# Side-chain replacements in a minibinder against a Nonlabens L,D-transpeptidase family protein

The target was an L,D-transpeptidase family protein from Nonlabens sp.

Target sequence: MYKLIFFLLSLLLLSGCKNTKIKKVEIIPVTKIIDSLNYSKSELTLLIDKSDYQLSVLSGKNVVKVNPVVFGTDPVKDKLMEGDRRIPEGSFKVRDFYPHKSWSKFIWINYPTEESFEKHNAAKESNMIDELASIGGEIGIHGTPLGKESLVLSKINWTWGCISMTNKDINDLYQIINKDMIIKFKK

Starting binder sequence: DLEEDLLERAADMSDNELAEILIEYAESGDPDGESREAFDELLEEAAENLEDTDPGPDEFVDEYRESGGPDGDYISFAAFLIVEYLRKELAQ

The two are predicted to dock like this:
Amino acid sequence: MYKLIFFLLSLLLLSGCKNTKIKKVEIIPVTKIIDSLNYSKSELTLLIDKSDYQLSVLSGKNVVKVNPVVFGTDPVKDKLMEGDRRIPEGSFKVRDFYPHKSWSKFIWINYPTEESFEKHNAAKESNMIDELASIGGEIGIHGTPLGKESLVLSKINWTWGCISMTNKDINDLYQIINKDMIIKFKK
Amino acid sequence: DLEEDLLERAADMSDNELAEILIEYAESGDPDGESREAFDELLEEAAENLEDTDPGPDEFVDEYRESGGPDGDYISFAAFLIVEYLRKELAQ
Repeated sequence: MYKLIFFLLSLLLLSGCKNTKIKKVEIIPVTKIIDSLNYSKSELTLLIDKSDYQLSVLSGKNVVKVNPVVFGTDPVKDKLMEGDRRIPEGSFKVRDFYPHKSWSKFIWINYPTEESFEKHNAAKESNMIDELASIGGEIGIHGTPLGKESLVLSKINWTWGCISMTNKDINDLYQIINKDMIIKFKK
Repeated sequence: DLEEDLLERAADMSDNELAEILIEYAESGDPDGESREAFDELLEEAAENLEDTDPGPDEFVDEYRESGGPDGDYISFAAFLIVEYLRKELAQ
């Protein structure tokens, strides 16, 4: 932000244009965005793009807000079992959500789903994972310990298999979370 | 000694490689718990020697202990905290 704002201020000094405030739009709370666009909280969904390191709040096809996120220590492959440090792909729902002592907030998703079991069992049948492997659970979206938001901003995949956001961003997101909200994870 | 071993190797390793070794110590499943104990001792040393913030490393170690054992996100963050400590020690 500041480097880009500094560059644009330099251009304004050369041209005399009033262009300095365009770069600050990303600080707007999500609730203010949906109010100004007359969107309902009940219509919002989340899209997590693993390759782009992004969580998007959507209203239908419209992007409301984009947040940077990071993942587990094996960030590319689809989750097959407990302990693989991977993020599952597919469609999920919010199971529960609550304040969290260590991570600011925790938004719990309903992994494993029936599709999760299908992938897990196919992986066992093809000998990709141990026949005794557990499918896992307790996957969600959460913040960081205080003072460690740089992990997210620097794209350091530090989790065991959850999605991590900055505490500022998850506290903003938390305001529009509801039970059974649809969350999609794509490659 | 886990700390001395890792310090000797750390110059040739990425932070992620160090973290994976530490995670393996935390999750080894040794019958006597020796690898996990070494991990926990190094975590406590790291917390004592990193800069005190509010909340800081000491508060995280307390939360780690209160989680009742190995929670994956607590283990993975603890490994990265130890890596931060090892990098600080190497820079001295």

All structures and outcomes described here were predicted by a structural model and, though plausible, have not been verified by measurement.

## Round 1: L81Y and E84K

Together, L81Y and E84K caused a large predicted loss. Binder Glu84 had formed a salt bridge with target Lys148, which Leu81 only grazed. The variant could not be placed reliably, but charge repulsion from Lys148 may have contributed.

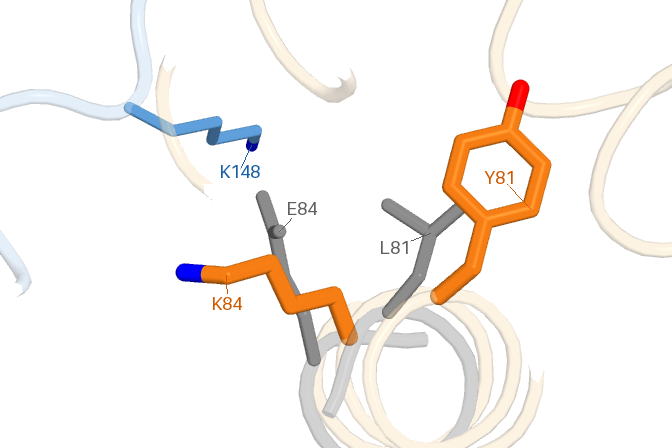
E84K and L81Y overlaid on the earlier pose near target Lys148, with old side chains gray, new ones orange and target residues blue. The close-ups each come from a single predicted structure, whose polar contacts are dashed; the text goes by what most predictions agree on, which may be fewer bonds.

## Round 2: F77E

Predicted affinity was far lower with F77E. Binder Phe77 had rested against target Pro145, Lys148, Leu151 and Trp158. No dependable binding mode emerged, probably because a carboxylate suited this largely nonpolar patch poorly.

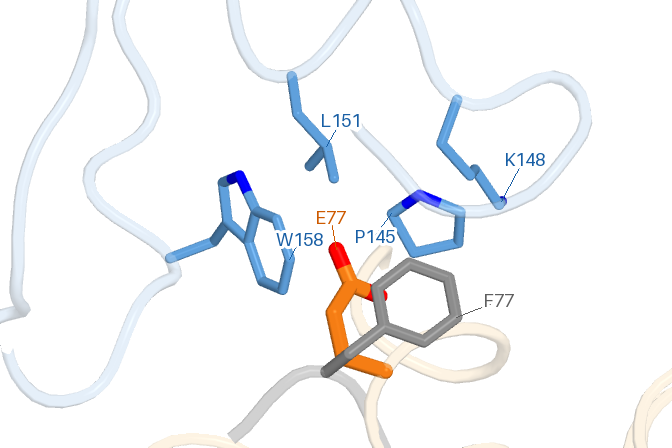
F77E beside target Pro145, Lys148, Leu151 and Trp158.

## Round 3: E20F and E63Y

With E20F and E63Y, the design was less likely to bind, by the model. Binder Glu20 had hydrogen-bonded to target Thr73 and paired with Arg85, while binder Glu63 had hydrogen-bonded to target Ser102. Either ring might have disrupted these polar contacts, though the new arrangement was uncertain.

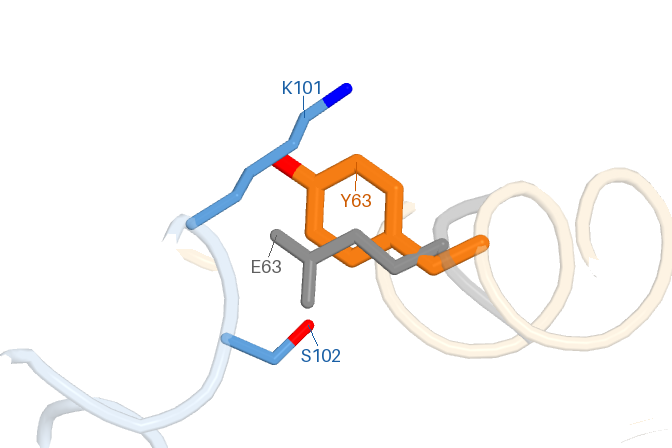
E63Y near target Lys101 and Ser102.

## Round 4: E84M

The replacement E84M gave a predicted loss and no reliable placement. Methionine could not keep the salt bridge to target Lys148, suggesting that removing the negative charge was costly even without reversing it.

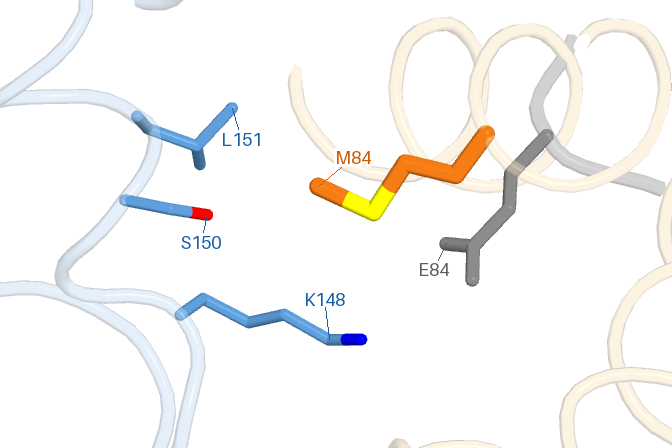
E84M with target Lys148, Ser150 and Leu151.

## Round 5: P55W and S76I

P55W with S76I left predicted affinity about the same, and neither was kept. Binder Ile76 traded serine's hydrogen bond to the target Trp158 backbone for wider packing against Thr73, Trp158, Thr159 and Trp160. Binder Trp55 only brushed target Leu146, where proline had packed, and the binder's second helix lost contacts with target Thr73, Arg85 and Trp160. These changes may have cancelled out.

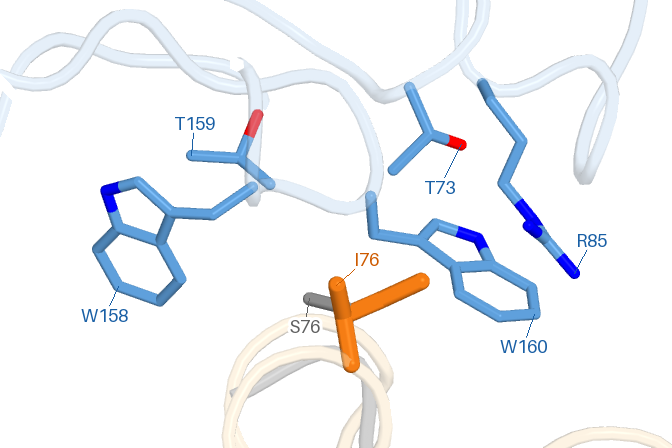
S76I among target Thr73, Arg85, Trp158, Thr159 and Trp160.

## Round 6: F77L

F77L lowered predicted affinity, leaving the binder's placement unclear. Leucine was still hydrophobic, so the patch around target Pro145 and Trp158 seemed to need the size or flat face of an aromatic ring.

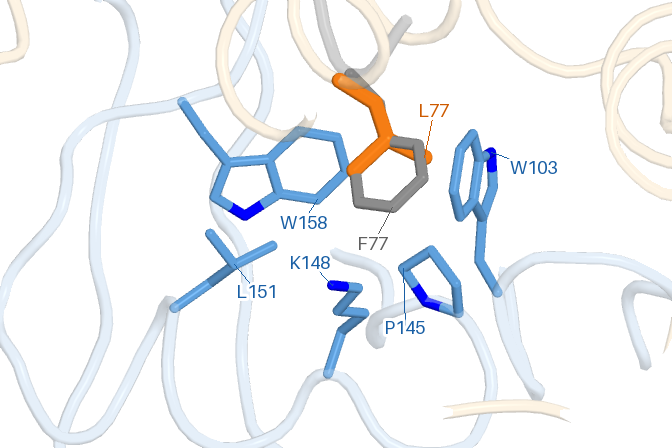
F77L against target Pro145, Lys148, Leu151 and Trp158.

## Round 7: Y74I, S76A, F77I and F80R

Combining Y74I, S76A, F77I and F80R made binding far less likely, by the model. Binder Tyr74 had engaged target Ser102 and Trp103, and binder Phe80 had lain against target Thr73, Ile156 and Trp158. Removing three rings and the serine hydroxyl probably stripped the fifth helix of much of its binding surface, although no trustworthy complex was available to show this.

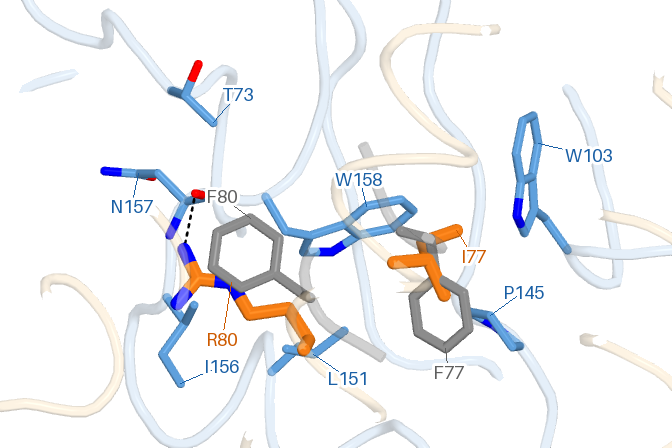
F77I and F80R near target Thr73, Pro145, Leu151, Ile156 and Trp158.

## Round 8: E20K, D73A, Y74N and F80W

A large predicted loss followed E20K, D73A, Y74N and F80W. Binder Asp73 had hydrogen-bonded to target His142 and the Trp160 backbone, which an alanine side chain could not do. Binder Lys20 might also have repelled target Arg85, but without a settled pose the causes stayed unresolved.

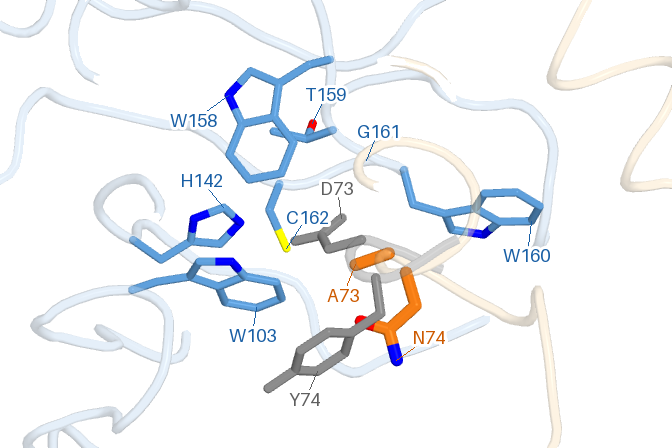
D73A and Y74N beside target Trp103, His142, Trp160 and Cys162.

## Round 9: I23P, F60M, E63A and F80H

Predicted affinity was lower with I23P, F60M, E63A and F80H, and the bound geometry was doubtful. Proline may have distorted the helix where binder Ile23 had met target Trp160, while histidine offered target Ile156 and Trp158 a more polar ring. No replacement could be singled out.

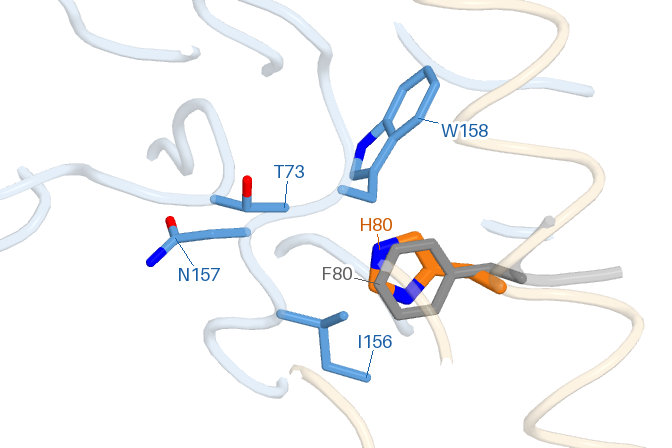
F80H with target Thr73, Ile156, Asn157 and Trp158.

## Round 10: E20L and G72I

E20L and G72I produced a predicted loss, with no convincing pose. Leucine lacked the carboxylate that had engaged target Thr73 and Arg85, and isoleucine may have crowded target Trp160, which binder Gly72 had lightly touched. The starting design remained the parent sequence.

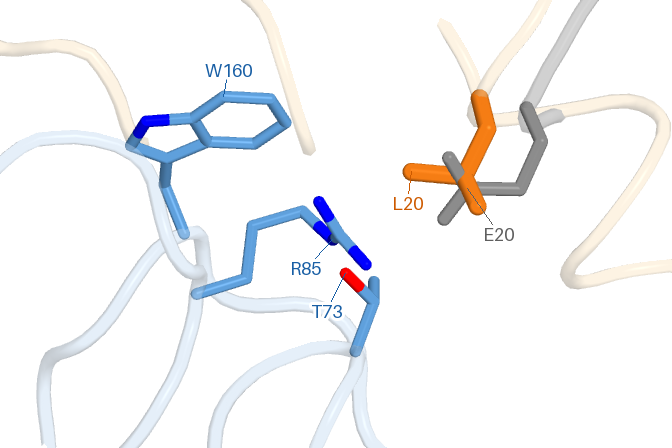
E20L near target Thr73, Arg85 and Trp160.

## Round 11: D73E

D73E produced a large predicted gain and entered the parent sequence. Binder Glu73 kept aspartate's hydrogen bonds to target His142 and the Trp160 backbone, and its packing against Trp103 and Cys162, while adding packing against His142, Trp158 and Thr159. The extra methylene probably seated the acid better in this pocket. That apparently outweighed the loss of binder Glu27's salt bridge to target Arg85 and binder Pro55's packing against target Leu146.

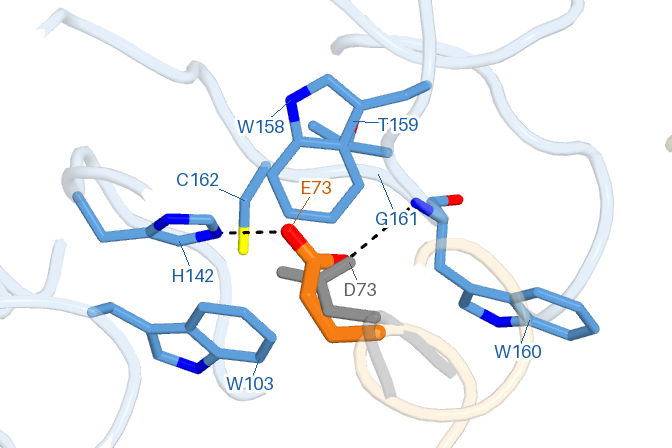
D73E among target Trp103, His142, Trp158, Thr159, Trp160 and Cys162.

## Round 12: E20D and F77Y

With E20D and F77Y, predicted affinity was essentially unchanged, so the parent sequence stood. Binder Tyr77 preserved phenylalanine's contacts, consistent with an aromatic preference. Binder Asp20 still bonded to target Thr73, while binder Glu24 took over the salt bridge to target Arg85, one of several shifts that may have balanced.

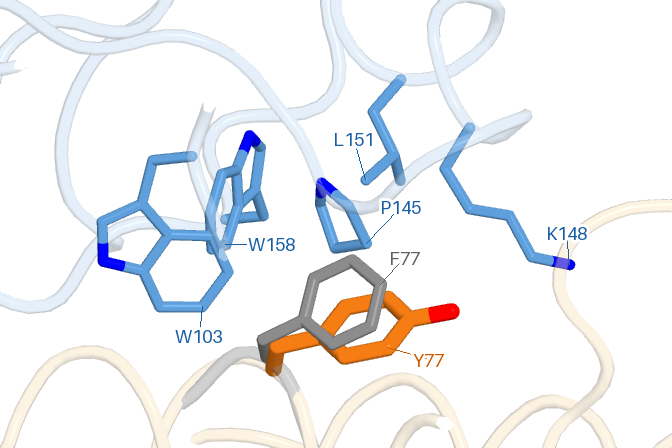
F77Y against target Pro145, Lys148, Leu151 and Trp158.

## Round 13: Y74S

Y74S made the design less likely to bind, by the model. Binder Ser74 lost tyrosine's hydrogen bond and packing with target Ser102 and scarcely reached Trp103. A hydroxyl seemed insufficient without the ring's length and surface.

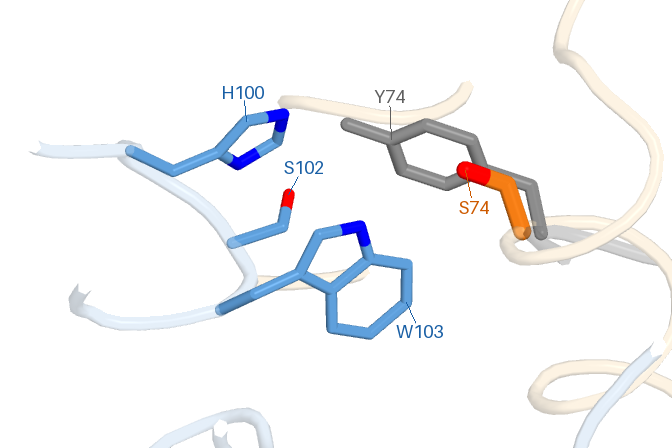
Y74S beside target His100, Ser102 and Trp103.

## Round 14: D54E, E63Q, G72F and S76F

After D54E, E63Q, G72F and S76F, predicted affinity was far lower. Binder Gly72 and Ser76 had both sat beside target Trp160, where two phenyl rings may not have fitted. With four simultaneous replacements and no reliable complex, that explanation remained tentative.

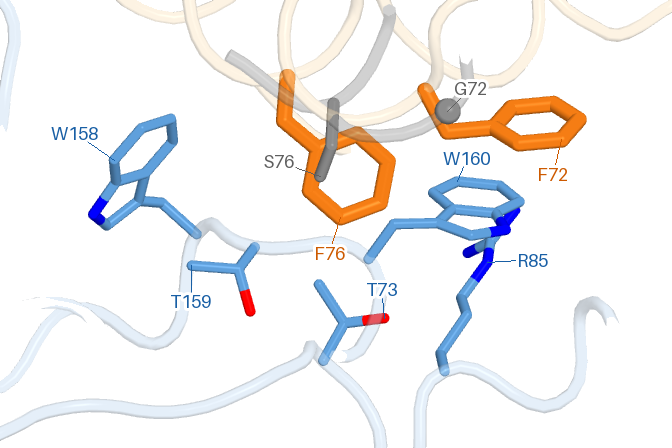
S76F and G72F near target Trp158, Thr159 and Trp160.

## Round 15: E20D, I23M, E24D and P57V

The set E20D, I23M, E24D and P57V raised predicted affinity and was carried forward. Binder Asp20 kept the bonds to target Thr73 and Arg85, and binder Asp24 added a salt bridge to that arginine. Binder Met23 reached target Thr73 and Arg85 as well as Trp160, whereas binder Val57 only skimmed target Leu146. Binder Glu73 also gained hydrogen bonds to the target backbone at Gly161 and Cys162. Fuller engagement of both the arginine and the pocket plausibly helped, though no replacement was isolated.

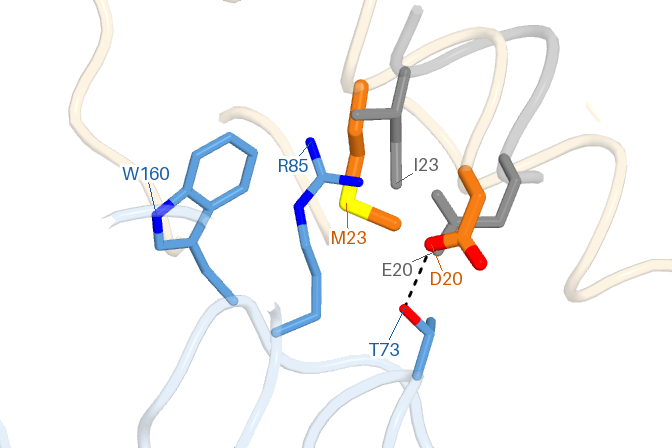
I23M and E20D with target Thr73, Arg85 and Trp160.

## Round 16: P55I and E63H

P55I and E63H brought a predicted gain, and both were kept. Binder Ile55 packed against target Leu146, which proline had by then hardly reached. Binder His63 retained packing with target Lys101 and the hydrogen bond to Ser102, while the salt bridge to Lys101 passed to binder Glu66. Binder Phe60 also settled against target Trp103. The added nonpolar contact may have explained the pair's advantage.

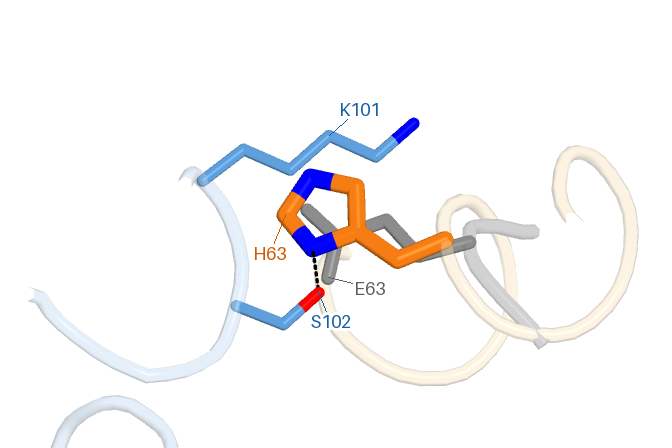
E63H beside target Lys101 and Ser102.

## The final design and what the predictions favored

The best design carried E20D, I23M, E24D, P55I, P57V, E63H and D73E. Its interface was confidently modelled, and its predicted affinity was far higher than at the start.

Final binder sequence: DLEEDLLERAADMSDNELADILMDYAESGDPDGESREAFDELLEEAAENLEDTDIGVDEFVDHYRESGGPDGEYISFAAFLIVEYLRKELAQ

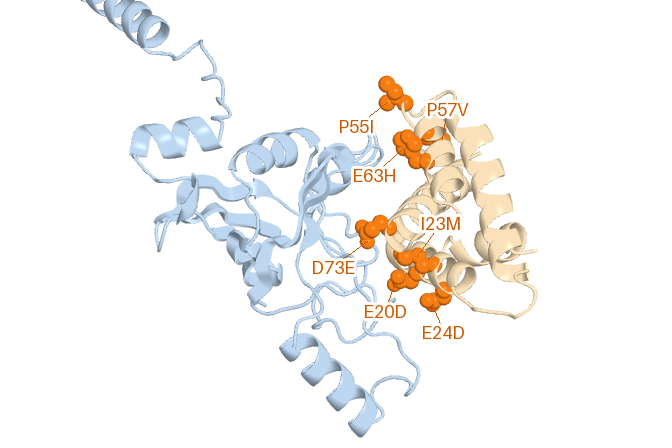
The final complex, with the target pale blue, the binder pale orange and side chains differing from the start as orange spheres.

Most clearly, the predictions favored glutamate at binder position 73, reaching target His142 and the backbone from Trp160 to Cys162. Along the same helix, they favored tyrosine at 74 for target Ser102 and Trp103, an aromatic ring at 77 for the patch around target Leu151 and Trp158, and an acid at 84 for target Lys148.

Support elsewhere came only from combined replacements. These pointed to acids at binder positions 20 and 24 with methionine at 23 around target Arg85, and to isoleucine at binder position 55, histidine at 63 and phenylalanine at 80.

The predictions argued against serine at 74, an aliphatic or acidic residue at 77, and loss of the acid at 84. Less certainly, they disfavored removing the acid at 20, placing proline at 23, or adding bulk at 72 beside target Trp160.